# Nanobody substitutions at the helix and strand of a DUF1818 protein

A glutamate flanked by hydrophobic residues near the end of a helix marked the site studied on the target, a DUF1818 domain-containing protein from Cyanobacteriota. The binder, a nanobody, lay across this helix and a neighbouring strand. All structures and binding effects were predicted by computation, and none was measured.

Target sequence: MSRILKSGEGWRLGWDATASEFKGLVGGNDWAIELTEEEWNDFRRLSDQLHEALQQIAQELMDEERISCELESDRIWLEAEGFPNAYSLRLIVQSGRRAEGYWENALELRQALNTIEGF

Starting nanobody: EVQLLESGGGLVQPGGSLRLSCAASGFTFGDYSMSWVRQAPGKGPEWVSGIENKGGKKYYAASVKGRFTISRDNSKNTLYLQMNSLRAEDTAVYYCARDEGSFSGGPGGPRGQGTLVTVSS

The predicted pose of the binder on its target:
């Protein structure tokens, strides 16, 4: 009993520290992607960076404006699109296997992702 | 003295592609975020795309997302804009601009003289 599972509307997160290769799981209602620990750490870090980037840009824009921000590591590509309080998120794993995931609204997902880090 | 020199504009048919370049000199290029801004005839300037100083974060206006790709080569002091699937509404003078502390809405920084892109059938 070492697995953490969380879910909400349109998203799921899993973490199993005892797994040998794929410790993390991210997904939606009918899809999931297994992540290595390094891919999971990149996903959490880049998700936070994109969230902060959208907040910063919203403070600088004079009118509401829908924008896209993307960022990558060696292992994943991540894109946030929309507004600071309502944005979609797209993930592409690019570390030797290819997988793609999409969340229409990523705010609750990001909050939940930070609770799994609890250590 | 800060210098930004855009090139690569021209006349192209709808659906075509162009690659714009911006040669930078007179400052440490890799210390600054950079942007492309365009101005269509009779309209005010419109921010198109931006890129962080190290090339990590890339930003796009929704109107160009999926069609335009911004990139930079800090070893050559050059900013690029790859424009694909061009449309008539993309017709404008395109300017390379150095961002001054705020990526999308900061005070006006140095920009070049622009390069004209005309999309016409």

Residues were numbered sequentially along each chain, without an antibody numbering scheme. The glutamate, target Glu60, faced the binder's CDR3 loop, while CDR2 and the adjoining framework paired with the backbone of target Ser68 and Glu70. Each variant was made from, and compared with, the best design up to that point, called the incumbent. All substitutions were in the binder.

## The two loops facing the site

The first variant, Gly56→Ile + Gly105→Asn, replaced one glycine that grazed target Glu70 and Leu71 and another with no lasting contact. It came out behind in the prediction. The complex could not be placed reliably, so contacts offered no explanation, although either loop may have needed glycine's flexibility.

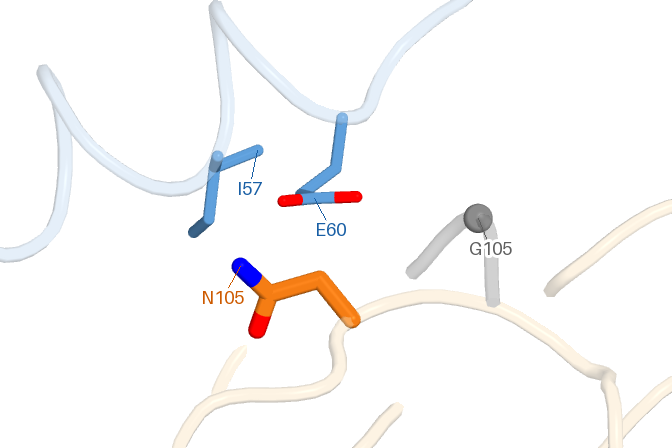
Gly105→Asn near target Ile57 and Glu60, with the variant laid onto the earlier pose (old side chain gray, new one orange, target residues blue). Only one of the repeated predictions is pictured each time, with dashes for its possible hydrogen bonds; the text counts only contacts that most of the models share.

Lys57→Leu + Lys58→Tyr + Tyr59→Leu altered CDR2, where the lysines lay against target Leu71 and Glu70, respectively, and the tyrosine against target Ala53, Ile57 and Cys69. The combination was expected to enhance affinity and became the incumbent. Leu57 reached target Ala53 as well as Leu71, Tyr58 kept the backbone pairing, and Leu59 retained target Ile57 and Cys69. Aliphatic side chains plausibly suited this nonpolar surface, although the three effects were not separated here.

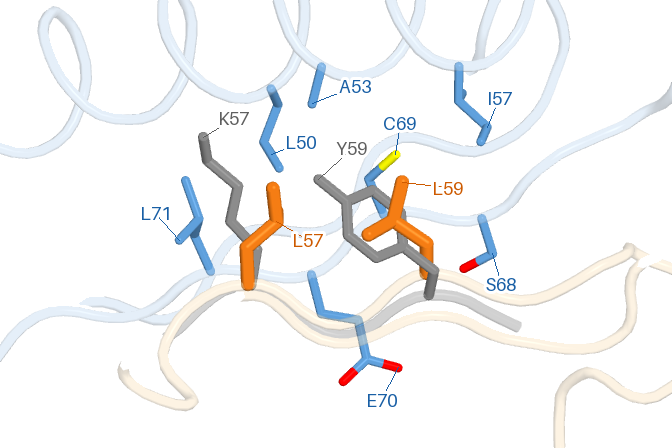
Lys57→Leu + Tyr59→Leu among target Leu50, Ala53, Ile57, Cys69 and Leu71.

In CDR3, Phe103→Val replaced a residue that rested on target Gln56 and made a backbone hydrogen bond to target Glu60. The predicted effect was negative. Valine touched target Gln56 and Ile57, but neither its backbone nor that of binder Ser104 bonded to the glutamate, suggesting that the ring had helped position the loop.

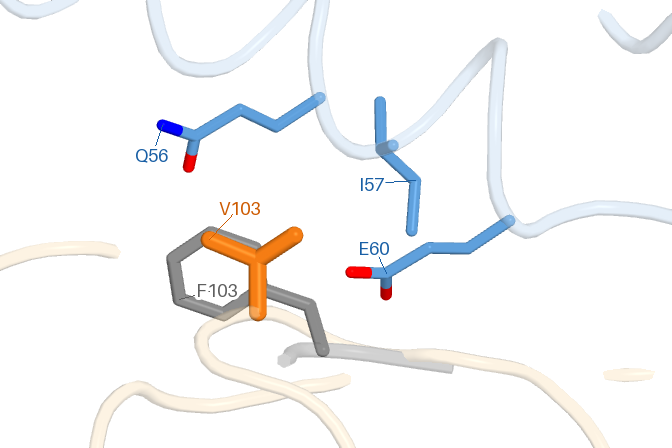
Phe103→Val beside target Gln56, Ile57 and Glu60.

Gly55→Ile added a side chain at a CDR2 position with no consistent target contact. By the model, this variant was more likely to bind, and it was carried forward. Ile55 settled against target Gln49 and Leu71, probably burying more nonpolar surface between helix and strand.

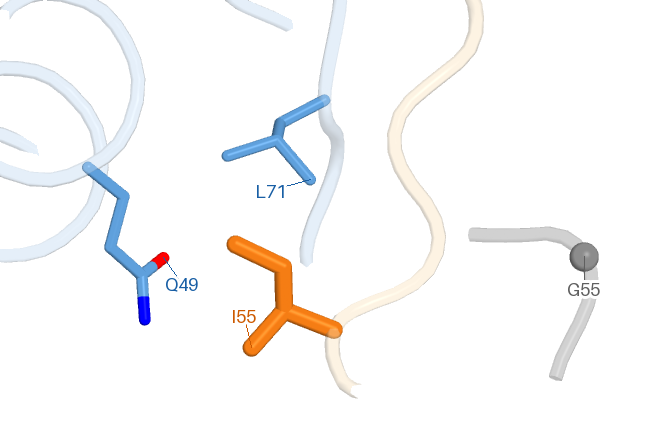
Gly55→Ile beside target Gln49 and Leu71, with the old binder laid onto the new pose.

## The strand edge and the helix glutamate

Leu57→Ile + Ser104→Asn changed a leucine touching target Ala53 and Leu71 and a serine bonded to target Glu60 through both backbone and side chain. The pair scored below the incumbent. Binder Ile57 touched only target Leu71, Asn104 kept the backbone bond without the side-chain one, and binder Phe103 lost its bond to the glutamate. Either thinner packing or poorer hydrogen bonding could have been responsible.

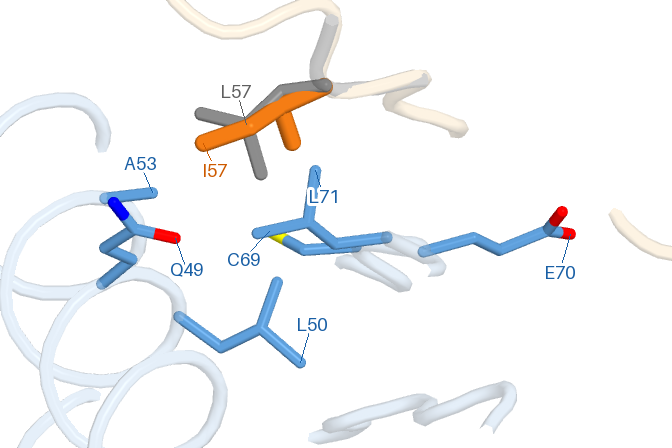
Leu57→Ile near target Gln49, Leu50, Ala53 and Leu71.

In Tyr58→His + Ser102→Asp, the tyrosine had paired with the backbone of target Glu70, while the serine only brushed target Gln56 and Glu60. These substitutions were expected to reduce affinity. His58 preserved the pairing, but Asp102 brought a negative charge beside target Glu60, which lost a hydrogen bond from binder Ser104. Repulsion was a likely cause, though the histidine could not be excluded.

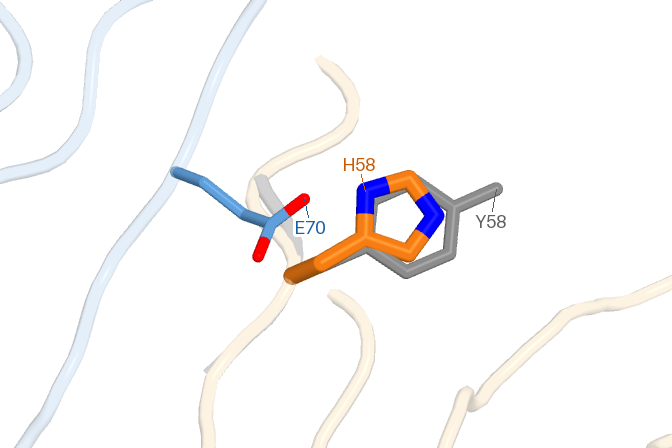
Tyr58→His opposite target Glu70.

Leu57→Ile + Tyr58→Lys revisited the leucine on target Ala53 and Leu71 and restored the starting residue at the backbone pairing with target Glu70. This variant came out ahead in the prediction and became the incumbent. Binder Ile57 now contacted target Leu50, Ala53 and Leu71, while binder Lys58 and Tyr60 both leaned on target Glu70. Broader hydrophobic packing and a positive charge near the acidic strand may both have contributed.

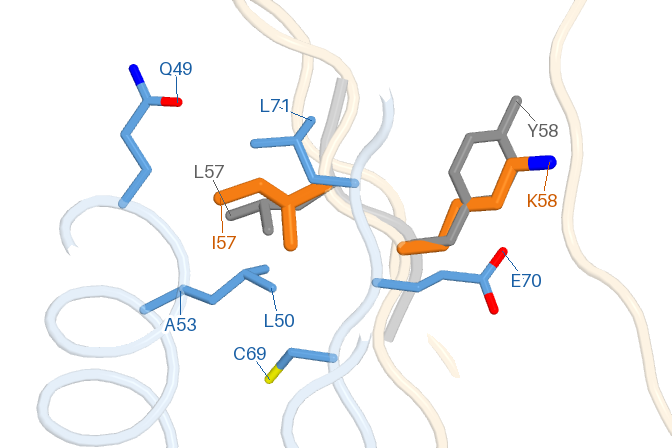
Leu57→Ile + Tyr58→Lys with target Leu50, Ala53, Glu70 and Leu71.

Lys54→Tyr + Ser102→Phe placed aromatic rings at a position without steady contact and at one lying against target Glu60. The predicted effect was strongly negative. Tyr54 found no partner, and although Phe102 touched the glutamate and made a backbone bond to it, binder Ser104 lost its own backbone bond. Binder Trp47 also parted from target Ile57, so bulk at position 102 may have shifted the interface.

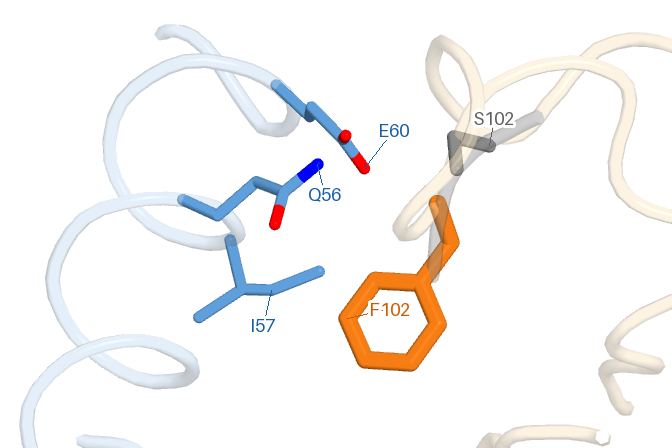
Ser102→Phe near target Gln56, Ile57 and Glu60.

Gly56→Pro + Ser104→Ile replaced the glycine skimming target Glu70 and Leu71 and the serine bonded to target Glu60. The variant scored far below the incumbent. Pro56 met target Leu71, but Ile104 kept only the backbone bond, and binder Phe103 left target Ala53 and Gln56. Loss of the hydroxyl, the rigidity of proline, or both could have disturbed the fit.

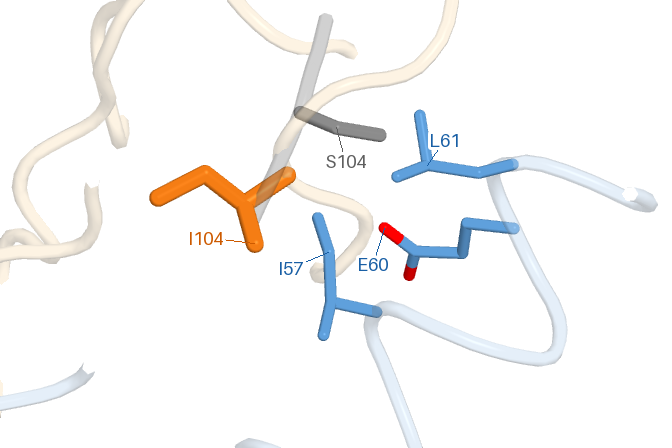
Ser104→Ile beside target Ile57, Glu60 and Leu61.

## The surface between helix and strand

Ile55→Gln + Ser104→His exchanged the isoleucine on target Gln49 and Leu71 along with the serine holding target Glu60. The model made this variant less likely to bind. Gln55 kept only target Gln49, while His104 abandoned the glutamate for target Ile57, Leu61 and a hydrogen bond to Glu65. Binder Trp47 and Leu59 lost helix contacts, so the new interactions apparently failed to repay those given up.

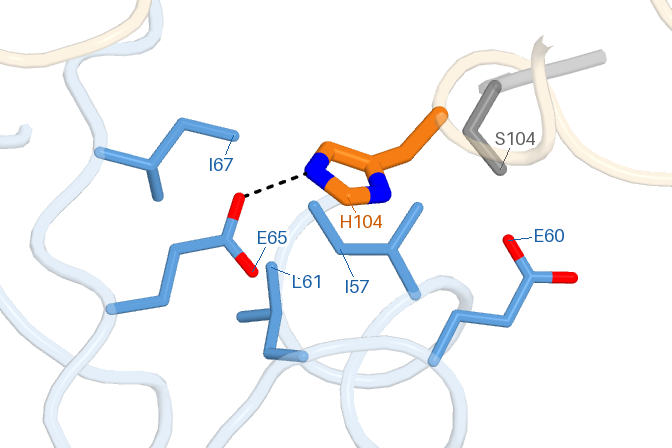
Ser104→His among target Ile57, Glu60, Leu61, Glu65 and Ile67.

Ile55→Glu + Ile57→His + Phe103→Leu altered isoleucines that together covered target Gln49, Leu50, Ala53 and Leu71, and a ring that by then spanned target Ala53, Gln56 and Ile57. It was expected to reduce affinity sharply. Leu103 reproduced the ring's contacts, whereas Glu55 merely grazed target Arg45 and His57 retained only target Leu71. This pointed to the polar CDR2 residues, without isolating them.

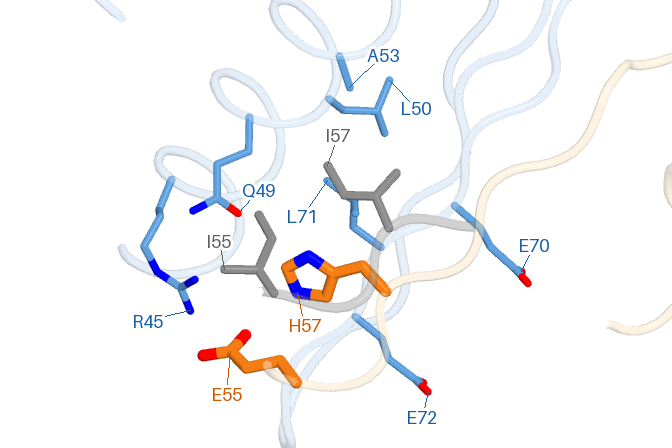
Ile55→Glu + Ile57→His near target Arg45, Gln49, Leu50, Ala53 and Leu71.

Phe103→Ser, made alone, removed that same ring from target Ala53, Gln56 and Ile57. It fell behind in the prediction. Serine scarcely reached target Gln56, and the hydrogen bonds from binder positions 103 and 104 to target Glu60 disappeared. As with valine, a smaller side chain seemed unable to seat the loop.

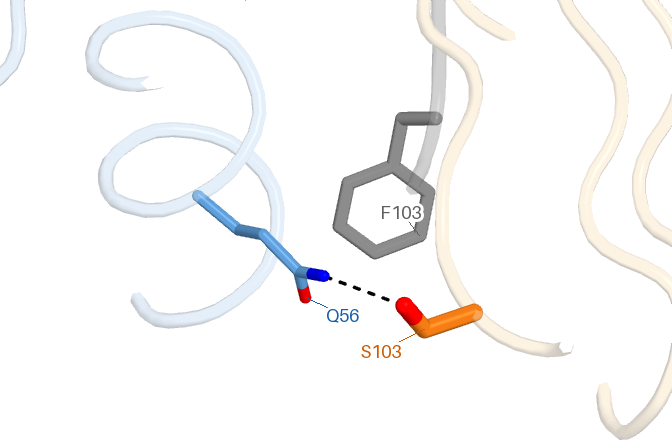
Phe103→Ser beside target Gln56, with the old binder laid onto the new pose.

Leu59→Tyr returned the starting residue to a position touching target Ile57 and Cys69. The reversion scored below the incumbent. Tyrosine added target Ala53, but binder Phe103 lost that residue, binder Ile57 lost target Leu50, and binder Trp47 lost target Leu61. The more compact leucine probably left its neighbours room to pack.

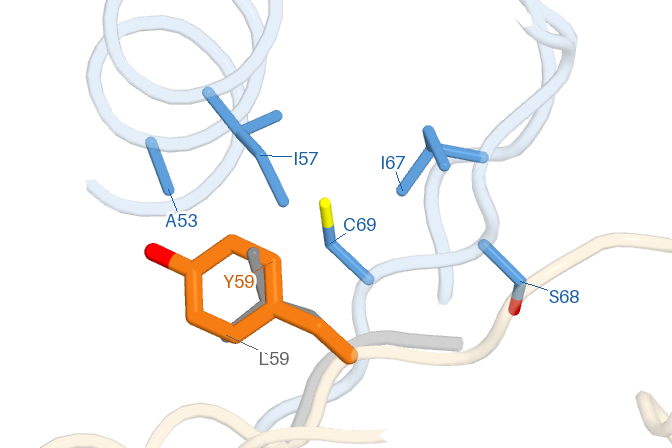
Leu59→Tyr among target Ala53, Ile57, Ile67, Ser68 and Cys69.

Lys58→Arg conserved the charge of a residue that lay along target Glu70 and paired with its backbone. Predicted binding was essentially unchanged, and lysine was retained. Arginine kept both interactions and added a salt bridge to that glutamate, whose benefit may have been offset by the cost of shedding water.

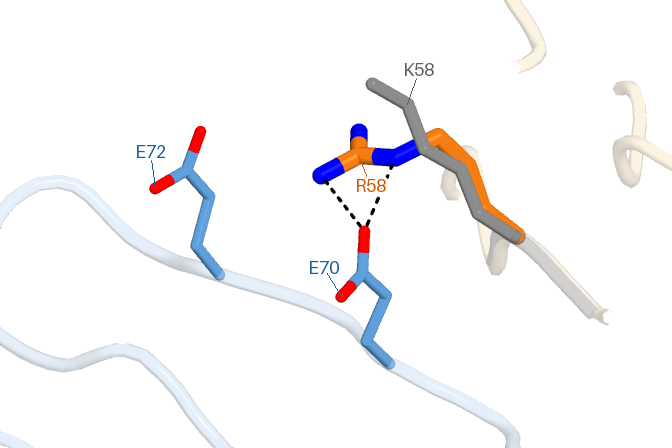
Lys58→Arg opposite target Glu70 and Glu72.

Ile57→Ala shortened the binder side chain spanning target Leu50, Ala53 and Leu71. The resulting nanobody was less likely to bind, by the model. Alanine made only glancing contact with target Cys69, Glu70 and Leu71, suggesting that this position needed enough nonpolar bulk to reach the helix.

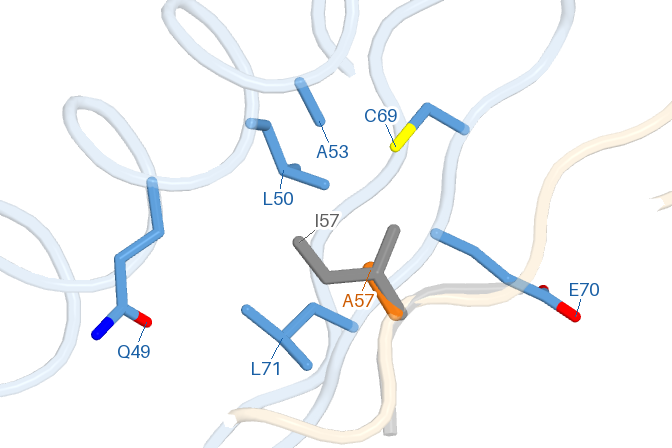
Ile57→Ala near target Leu50, Ala53, Cys69, Glu70 and Leu71.

Ser102→Tyr + Phe103→His + Ser104→Leu rewrote the CDR3 segment that surrounded target Glu60 and covered target Ala53, Gln56 and Ile57. It came out far behind in the prediction. Tyr102 took over target Gln56 and Ile57, His103 bonded to the glutamate, and Leu104 met target Ile57 and Leu61 while keeping its backbone bond. These rearranged contacts were apparently a poor replacement for the original ring and hydroxyls.

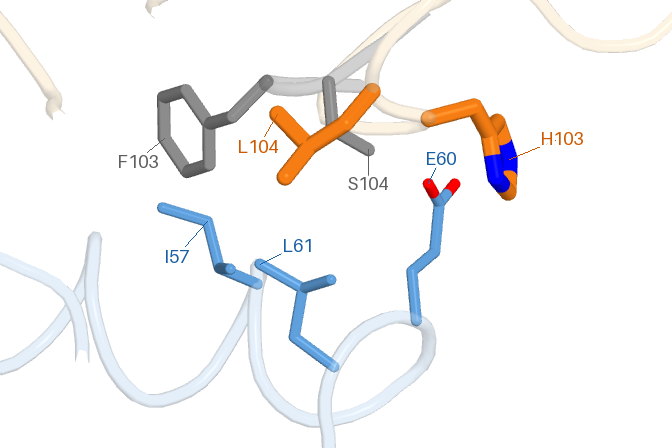
Phe103→His + Ser104→Leu near target Ile57, Glu60 and Leu61, with the old binder laid onto the new pose.

## The interface as a whole

The best design carried Gly55→Ile + Lys57→Ile + Tyr59→Leu relative to the start. It scored far above the starting nanobody, and its interface was predicted with confidence.

Final nanobody: EVQLLESGGGLVQPGGSLRLSCAASGFTFGDYSMSWVRQAPGKGPEWVSGIENKIGIKLYAASVKGRFTISRDNSKNTLYLQMNSLRAEDTAVYYCARDEGSFSGGPGGPRGQGTLVTVSS

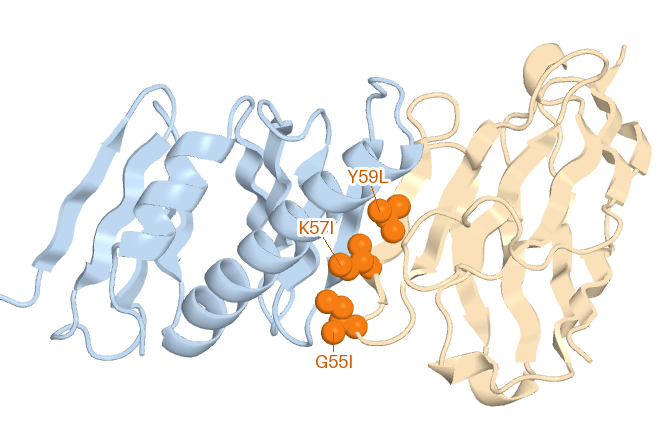
The final complex, with the target pale blue, the binder pale orange and the side chains that differ from the start as orange spheres.

The predictions favored sizeable aliphatic side chains between the target's helix and strand: isoleucine at binder positions 55 and 57, and leucine at 59. Beside them, binder Lys58, Tyr60 and Ala62 paired with the target backbone, with arginine serving about equally at 58. Two framework residues that were never varied added support, binder Trp47 on target Ile57, Leu61 and Ile67, and binder Lys65 in salt bridges with target Glu79 and Glu81. In CDR3, the preferred arrangement was a large hydrophobic residue, Phe103, lying on the helix between two serines, with Ser104 hydrogen-bonded to target Glu60.

Single substitutions argued against glycine at binder position 55, alanine at 57, tyrosine at 59 and small residues at 103. Less certainly, because they came in combinations, the predictions also disfavored polar residues at 55 and 57, acidic or aromatic residues at 102, and replacement of binder Gly56, Ser104 or Gly105.